A site built from hydrophobic side chains, exposed backbone and a few charges poses an awkward chemical problem: a binder has to cover the greasy parts without leaving polar groups stranded. The site here belongs to a DUF192 domain-containing protein from Candidatus Komeilibacteria, and the binder is an 83-residue minibinder. Every structure and outcome below is computed, not measured.

Target sequence: MLLLAVLVTACRQAPATITSVTVGLQTVRVTEARTLEEQAKGLAGVSELSWNQGMIFPFPDKSKRTFWMKGMKIPIDIIWIADDTVVGIERSAKVPSELVPDIALPRYTSPEPVNYVLEVRAGFADQFGILIGDAVSVR

Starting binder: VFDPDFFDPVYARRNARELLEAMRRAGFESDDEVFRRIMERLRKLAGKRHLTEEEFQEMVSLLLQLGERFYEYLERRERRRRQ

A model of the two together, with the target as the first chain:
Amino acid sequence: MLLLAVLVTACRQAPATITSVTVGLQTVRVTEARTLEEQAKGLAGVSELSWNQGMIFPFPDKSKRTFWMKGMKIPIDIIWIADDTVVGIERSAKVPSELVPDIALPRYTSPEPVNYVLEVRAGFADQFGILIGDAVSVR
Amino acid sequence: VFDPDFFDPVYARRNARELLEAMRRAGFESDDEVFRRIMERLRKLAGKRHLTEEEFQEMVSLLLQLGERFYEYLERRERRRRQ
Repeated sequence: MLLLAVLVTACRQAPATITSVTVGLQTVRVTEARTLEEQAKGLAGVSELSWNQGMIFPFPDKSKRTFWMKGMKIPIDIIWIADDTVVGIERSAKVPSELVPDIALPRYTSPEPVNYVLEVRAGFADQFGILIGDAVSVR
Repeated sequence: VFDPDFFDPVYARRNARELLEAMRRAGFESDDEVFRRIMERLRKLAGKRHLTEEEFQEMVSLLLQLGERFYEYLERRERRRRQ
């Protein structure tokens, strides 16, 4: 019994690919950005999102994370997630002017260490009443 | 999108120098004493050969504050140009 329980705990595996995220009562179909290259690209160049589309950024550990709007064509909400809980929300991060050099672009930093970040359509949090403390399920 | 370099100590001094240079090129002037002190402190930290952990954390905080102010300046300037 004890030995079997230890082996089960030690052998826990991460999900192979994330395809949906539920925040509160709202489910979002997501593209996963796992590699550094995918995460640096993010939603850059995307011209529209529906309310049920987004991008999930999983990280192997919890740390303060910094995001920006480099290459973005649409505004977004950035939702900061620690494990299964919303810990912060950046509402309607704006598309930067082309005249702003990269070093001057605003940086959005998570309010505490996070291991997931969810990028969704701007206004998502207000539209669906998403609040800090809401439950998150990553599938 | 994710910015992996911002909290990396290897790049902090480079980022500070680049921000200050971009501000100079844009003709950014601040008559706000708080931001003048931030610029002076950031310049001093970026010029040091070695930073303590506390100085590194201070540099990151100053970069965030100054970057936001400069972005607001550029955005306001762009809005006036279009009107």

The binder's N-terminal loop lies along target residues T66 to W68, while its first and third helices meet the target loop and short helix spanning L99 to P106. Each round is compared with the current lead, initially this starting design.

Round one makes two replacements, F2->Q and E75->F, and computed binding goes down. Binder F2 had rested against target L36, Q39, F59, R65 and F67, whereas E75, in helix 3, had no lasting contact. A polar amide may suit that largely hydrophobic pocket poorly, but the variant has no reliable pose and either replacement could be responsible.

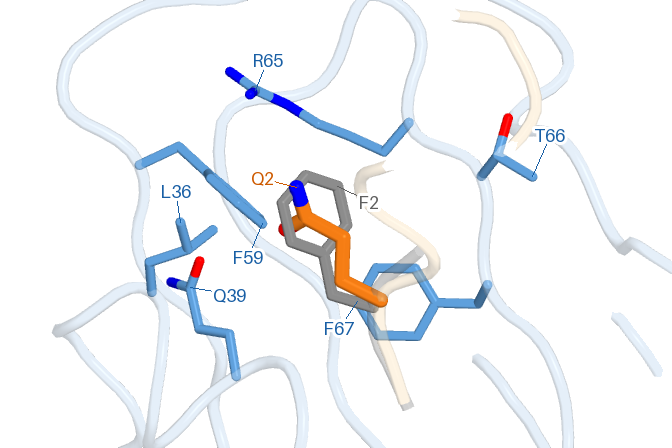
F2->Q near target L36, Q39, F59 and F67, with the old side chain gray, the new one orange and target residues blue. In every panel, a dashed line is a polar contact in that particular model; only those that persist from model to model count as bonds in the text.

Round two pairs L19->G with E78->T, for a predicted loss. In the lead, L19 of helix 1 touches target A104 and E78 of helix 3 touches target L99. Both side chains shrink, and glycine can destabilize a helix, though the pose is too uncertain to show what gives way.

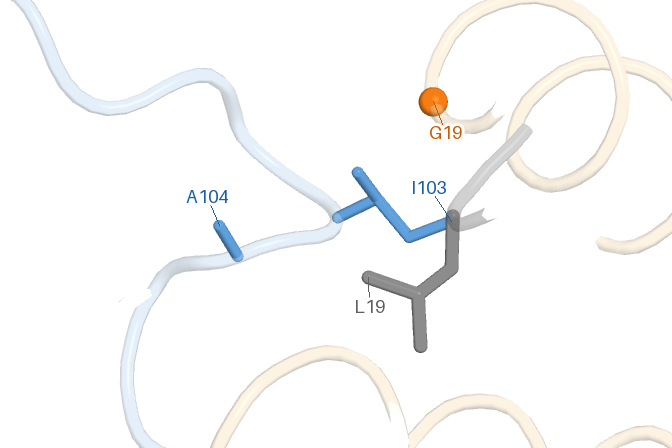
L19->G beside target I103 and A104.

Round three tries V1->Y and F6->G, and computed binding holds level. The pose shifts: Y1 leaves valine's place by target K41, G42 and W68 for the pocket of L36, Q39, F59 and F67. Binder F2 gives up target L36 and Q39 and picks up T66 and W68, while G6 loses the ring's contacts with target T66 and R107. The new contacts may offset the lost ones. The lead stays.

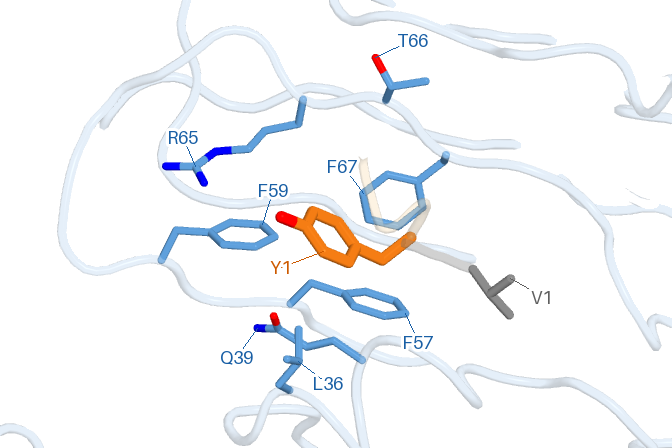
V1->Y with target L36, Q39, F59 and F67.

With F2->L alone in round four, the predicted effect is neutral. Leucine keeps target Q39, F59 and F67, drops L36 and R65, and adds a hydrogen bond from its backbone to W68. This pocket apparently does not require a ring, but the replacement is not kept.

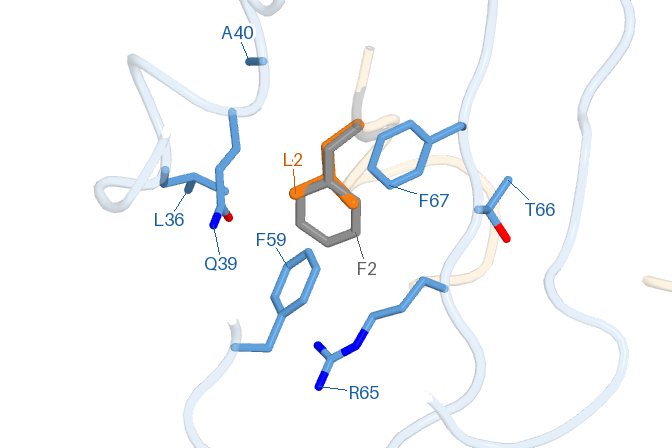
F2->L among target Q39, F59 and F67.

Round five combines F2->M and F70->I, with essentially no predicted change. Methionine retains the pocket contacts except target R65 and also bonds to W68 through its backbone. In helix 3, I70 meets target A104 as phenylalanine did, and binder E75 gains a hydrogen bond to the backbone of target S97. These hydrophobic substitutes seem tolerated, and the lead is unchanged.

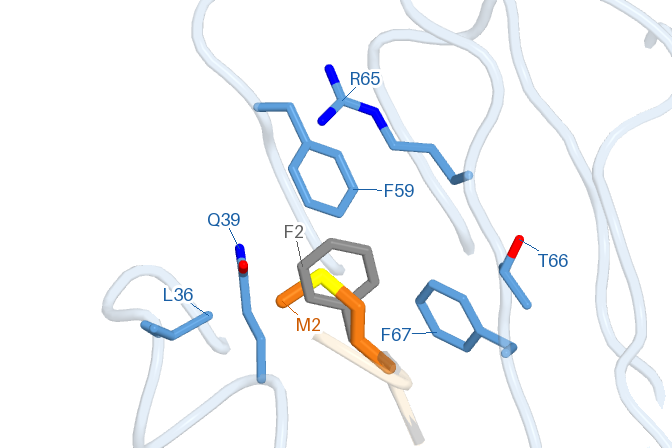
F2->M among target L36, Q39, F59 and F67.

In round six, L19->F and Y71->L bring a large predicted loss. Binder L19 had contacted target A104, and Y71 of helix 3 had lain against target V100 and P106. Crowding at 19 or reduced reach at 71 could be the cause, but no dependable pose emerges to tell them apart.

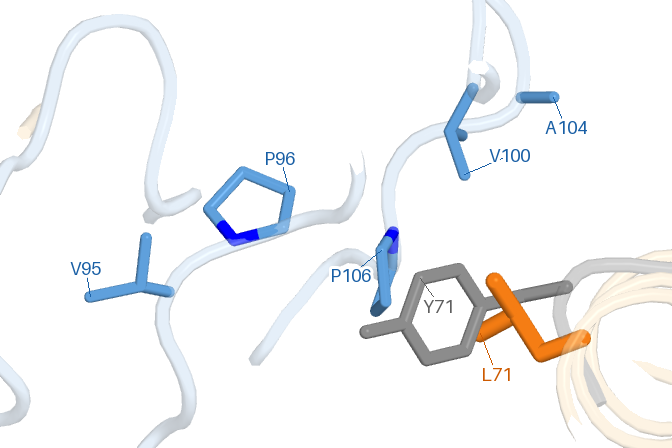
Y71->L near target V100, A104 and P106.

Round seven introduces A22->K and L64->F, and computed binding falls sharply. A22, in helix 1, had only grazed target P101 and I103, as L64, in helix 3, had grazed target R107 and T109. There may be little room for larger side chains, although the variant's placement is too doubtful to confirm this.

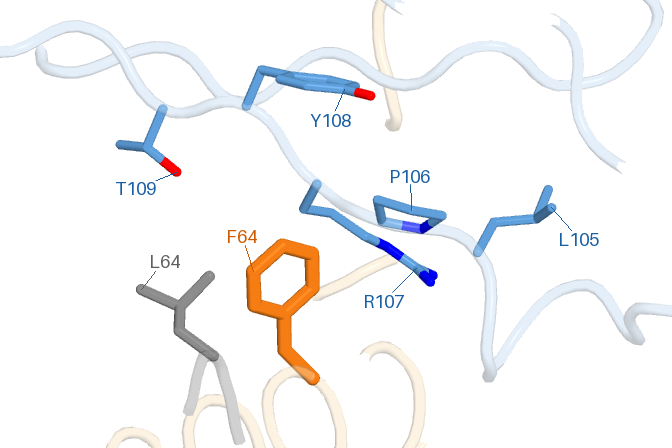
L64->F near target P106, R107 and T109.

Round eight brings F2->Y and P4->Y, for a predicted gain. Y2 keeps all of phenylalanine's partners, including the backbone hydrogen bond to target Q39, and Y4 touches target L36 as proline did. Binder V1 trades target G42 for A40 and M72. The loop may be seated better, but the contacts single out neither tyrosine. Both enter the current lead.

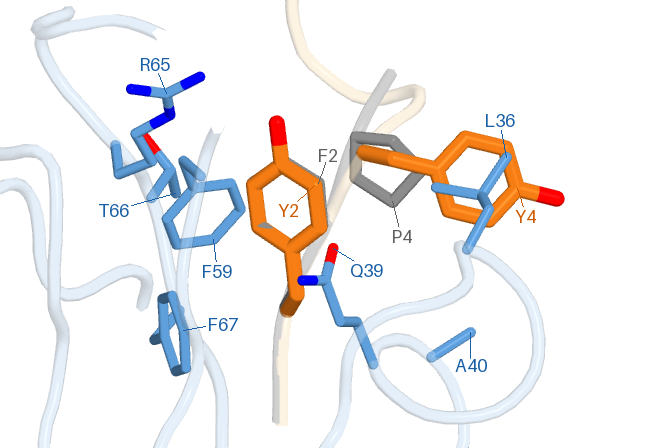
F2->Y and P4->Y with target L36, Q39, A40, F59 and F67.

For V1->P and R13->K in round nine, the predicted effect is positive. Proline keeps target K41, W68 and M72 and the backbone bond to W68, exchanges A40 for G42, and loses valine's hydrogen bond to E119. Position 13, in helix 1, makes no persistent contact before or after. Proline's rigid ring might steady the tip of the loop, though lysine could contribute indirectly. Both are carried forward.

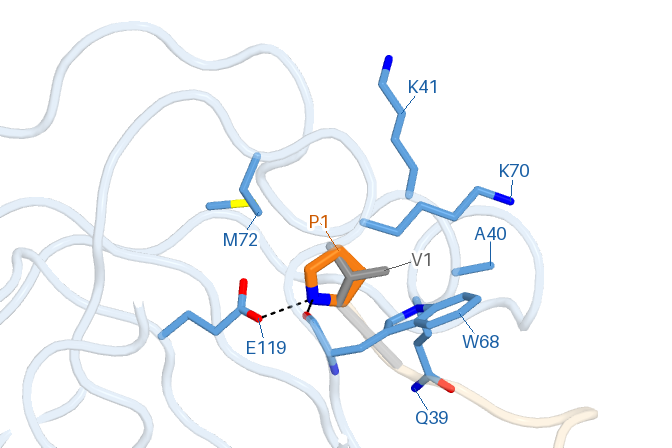
V1->P beside target K41, W68, M72 and E119.

Round ten tests L19->I and L64->V. Computed binding goes down. Position 19, which touches target I103 in the current lead, still does so as isoleucine, but valine loses leucine's contact with target R107. That loss may matter, as may the weaker helix preference of two beta-branched residues.

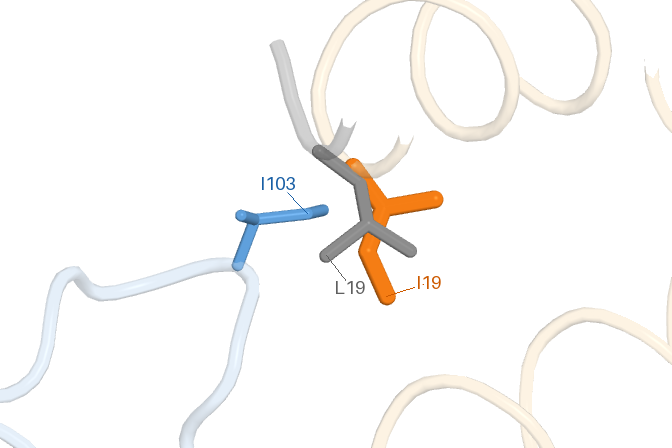
L19->I next to target I103.

Round eleven applies P1->V and Y2->F, and the predicted effect is negative. Valine regains target A40 and the hydrogen bond to E119 while losing G42, and phenylalanine has the same partners as tyrosine. The contacts do not explain the drop. Since binder Y4 and K13 remain, however, at least one of P1 and Y2 appears to help.

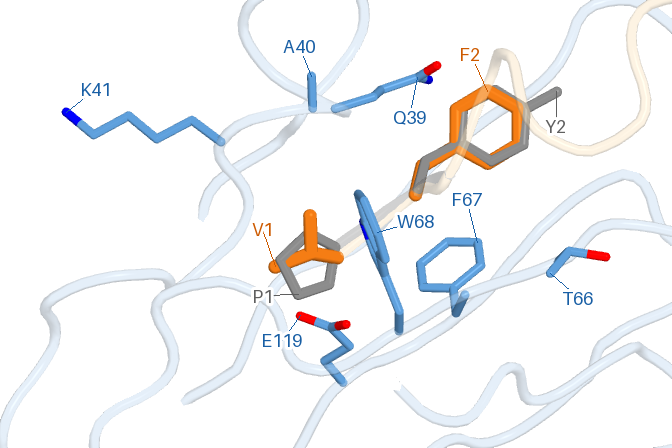
P1->V and Y2->F near target Q39, K41, F67, W68 and E119.

F6->L, alone in round twelve, gives a predicted loss. Phenylalanine lies against target R107; leucine keeps that contact and even adds T66. A flat ring may suit arginine's guanidinium group better in this pose. Glycine here came with no net loss in round three, but that was alongside V1->Y and a shifted pose.

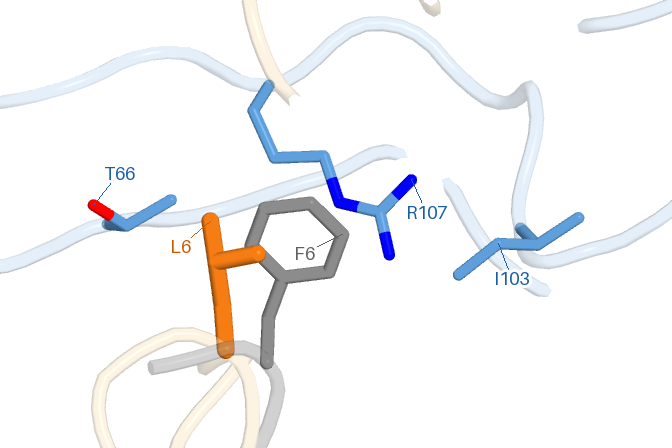
F6->L beside target T66 and R107.

Round thirteen joins D3->G with L64->I, and computed binding drops steeply. Glycine preserves the backbone bond to target T66 but gives up aspartate's salt bridge to R107 and its packing against T66 and W68. I64 also loses target R107. Elsewhere, binder F7 and F70 lose contacts while A22 and L74 gain some. Losing two partners of one arginine is a plausible cause, though the replacements cannot be weighed separately.

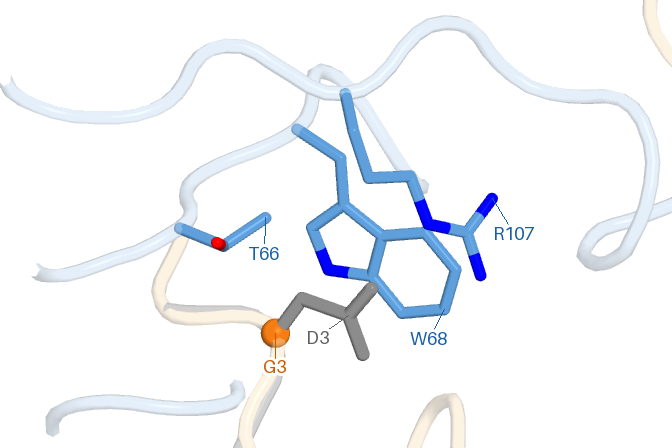
D3->G with target T66, W68 and R107.

In round fourteen, Y71->R makes computed binding go up. Arginine keeps tyrosine's contacts with target V100 and P106 and adds a hydrogen bond to the backbone of A104, while binder F70 loses its contact with that alanine. A long side chain with a hydrogen-donating tip probably serves both the hydrophobic surface and the exposed carbonyl, which the leucine tried earlier could not do. R71 joins the current lead.

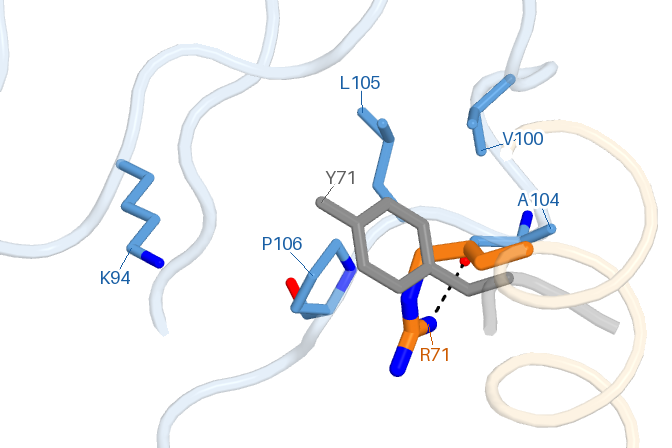
Y71->R with target V100, A104 and P106.

Round fifteen makes L63->F and G67->A in helix 3, for a predicted gain. F63 reaches target I103, where leucine had no stable contact, and A67 sits against target A104, which glycine only brushed. Binder F6, F7 and L19 pick up target T66, T109 and A104 respectively, while L64 loses R107. Fuller hydrophobic coverage and alanine's helix preference may both help. The pair is kept.

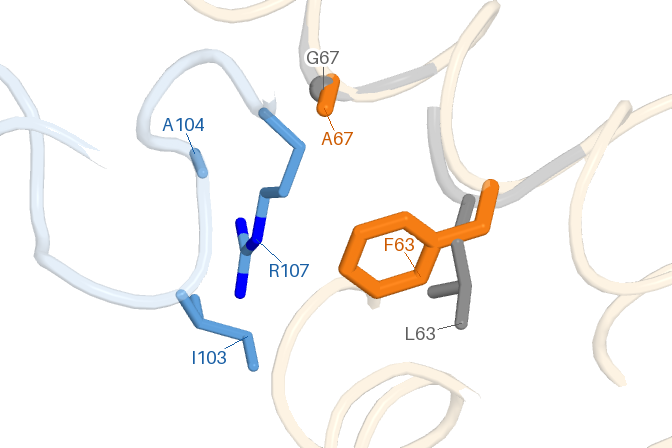
L63->F and G67->A near target I103, A104 and R107.

Round sixteen tries Q57->E, leaving computed binding about where it was. Neither side chain at this helix 3 position makes a lasting target contact, so the added charge probably has little to act on. It is not kept.

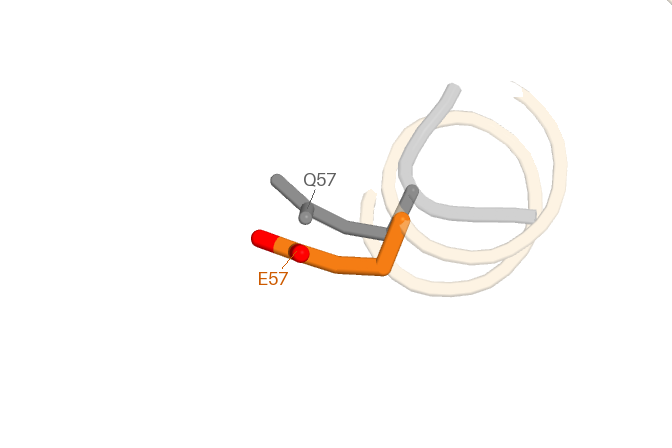
Q57->E, with no target residue close enough to be drawn.

The best design overall is therefore the lead from round fifteen, carrying V1->P, F2->Y, P4->Y, R13->K, L63->F, G67->A and Y71->R. Its predicted binding is far better than the start's, and its interface is modelled with confidence.

Final binder: PYDYDFFDPVYAKRNARELLEAMRRAGFESDDEVFRRIMERLRKLAGKRHLTEEEFQEMVSLFLQLAERFREYLERRERRRRQ

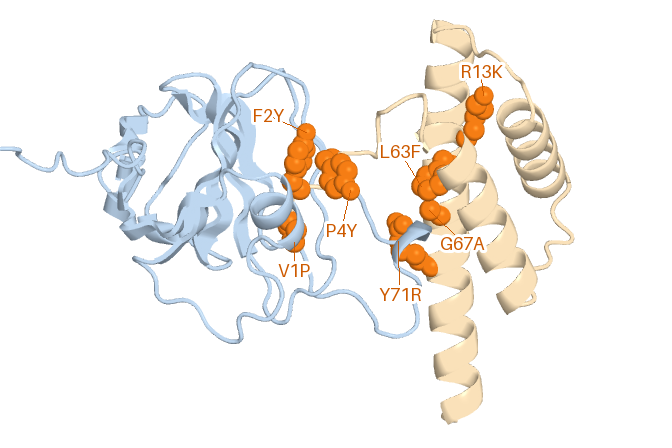
The whole final complex, with the target pale blue, the binder pale orange and side chains that differ from the start as orange spheres.

For this target, the predictions favor an N-terminal loop whose first three residues make backbone hydrogen bonds to target W68, Q39 and T66. Binder position 2 suits a sizeable hydrophobic or aromatic side chain in the pocket of target L36, F59 and F67, and the best combination is P1, Y2 and Y4. Target R107 is well served by an acid at binder position 3 and a ring at 6, with binder F7 covering target T66 and T109.

On the helices, the predictions favor hydrophobic residues around target I103 and A104, namely binder L19, F63, A67 and F70. They also favor arginine at 71, which lies along target V100 and P106 and bonds to the backbone of A104.

The predictions argue against leucine at binder position 6. More tentatively, because these were only tried in pairs, they argue against glutamine at 2, glycine at 3, lysine at 22, leucine at 71, and replacing the leucines at 19 and 64.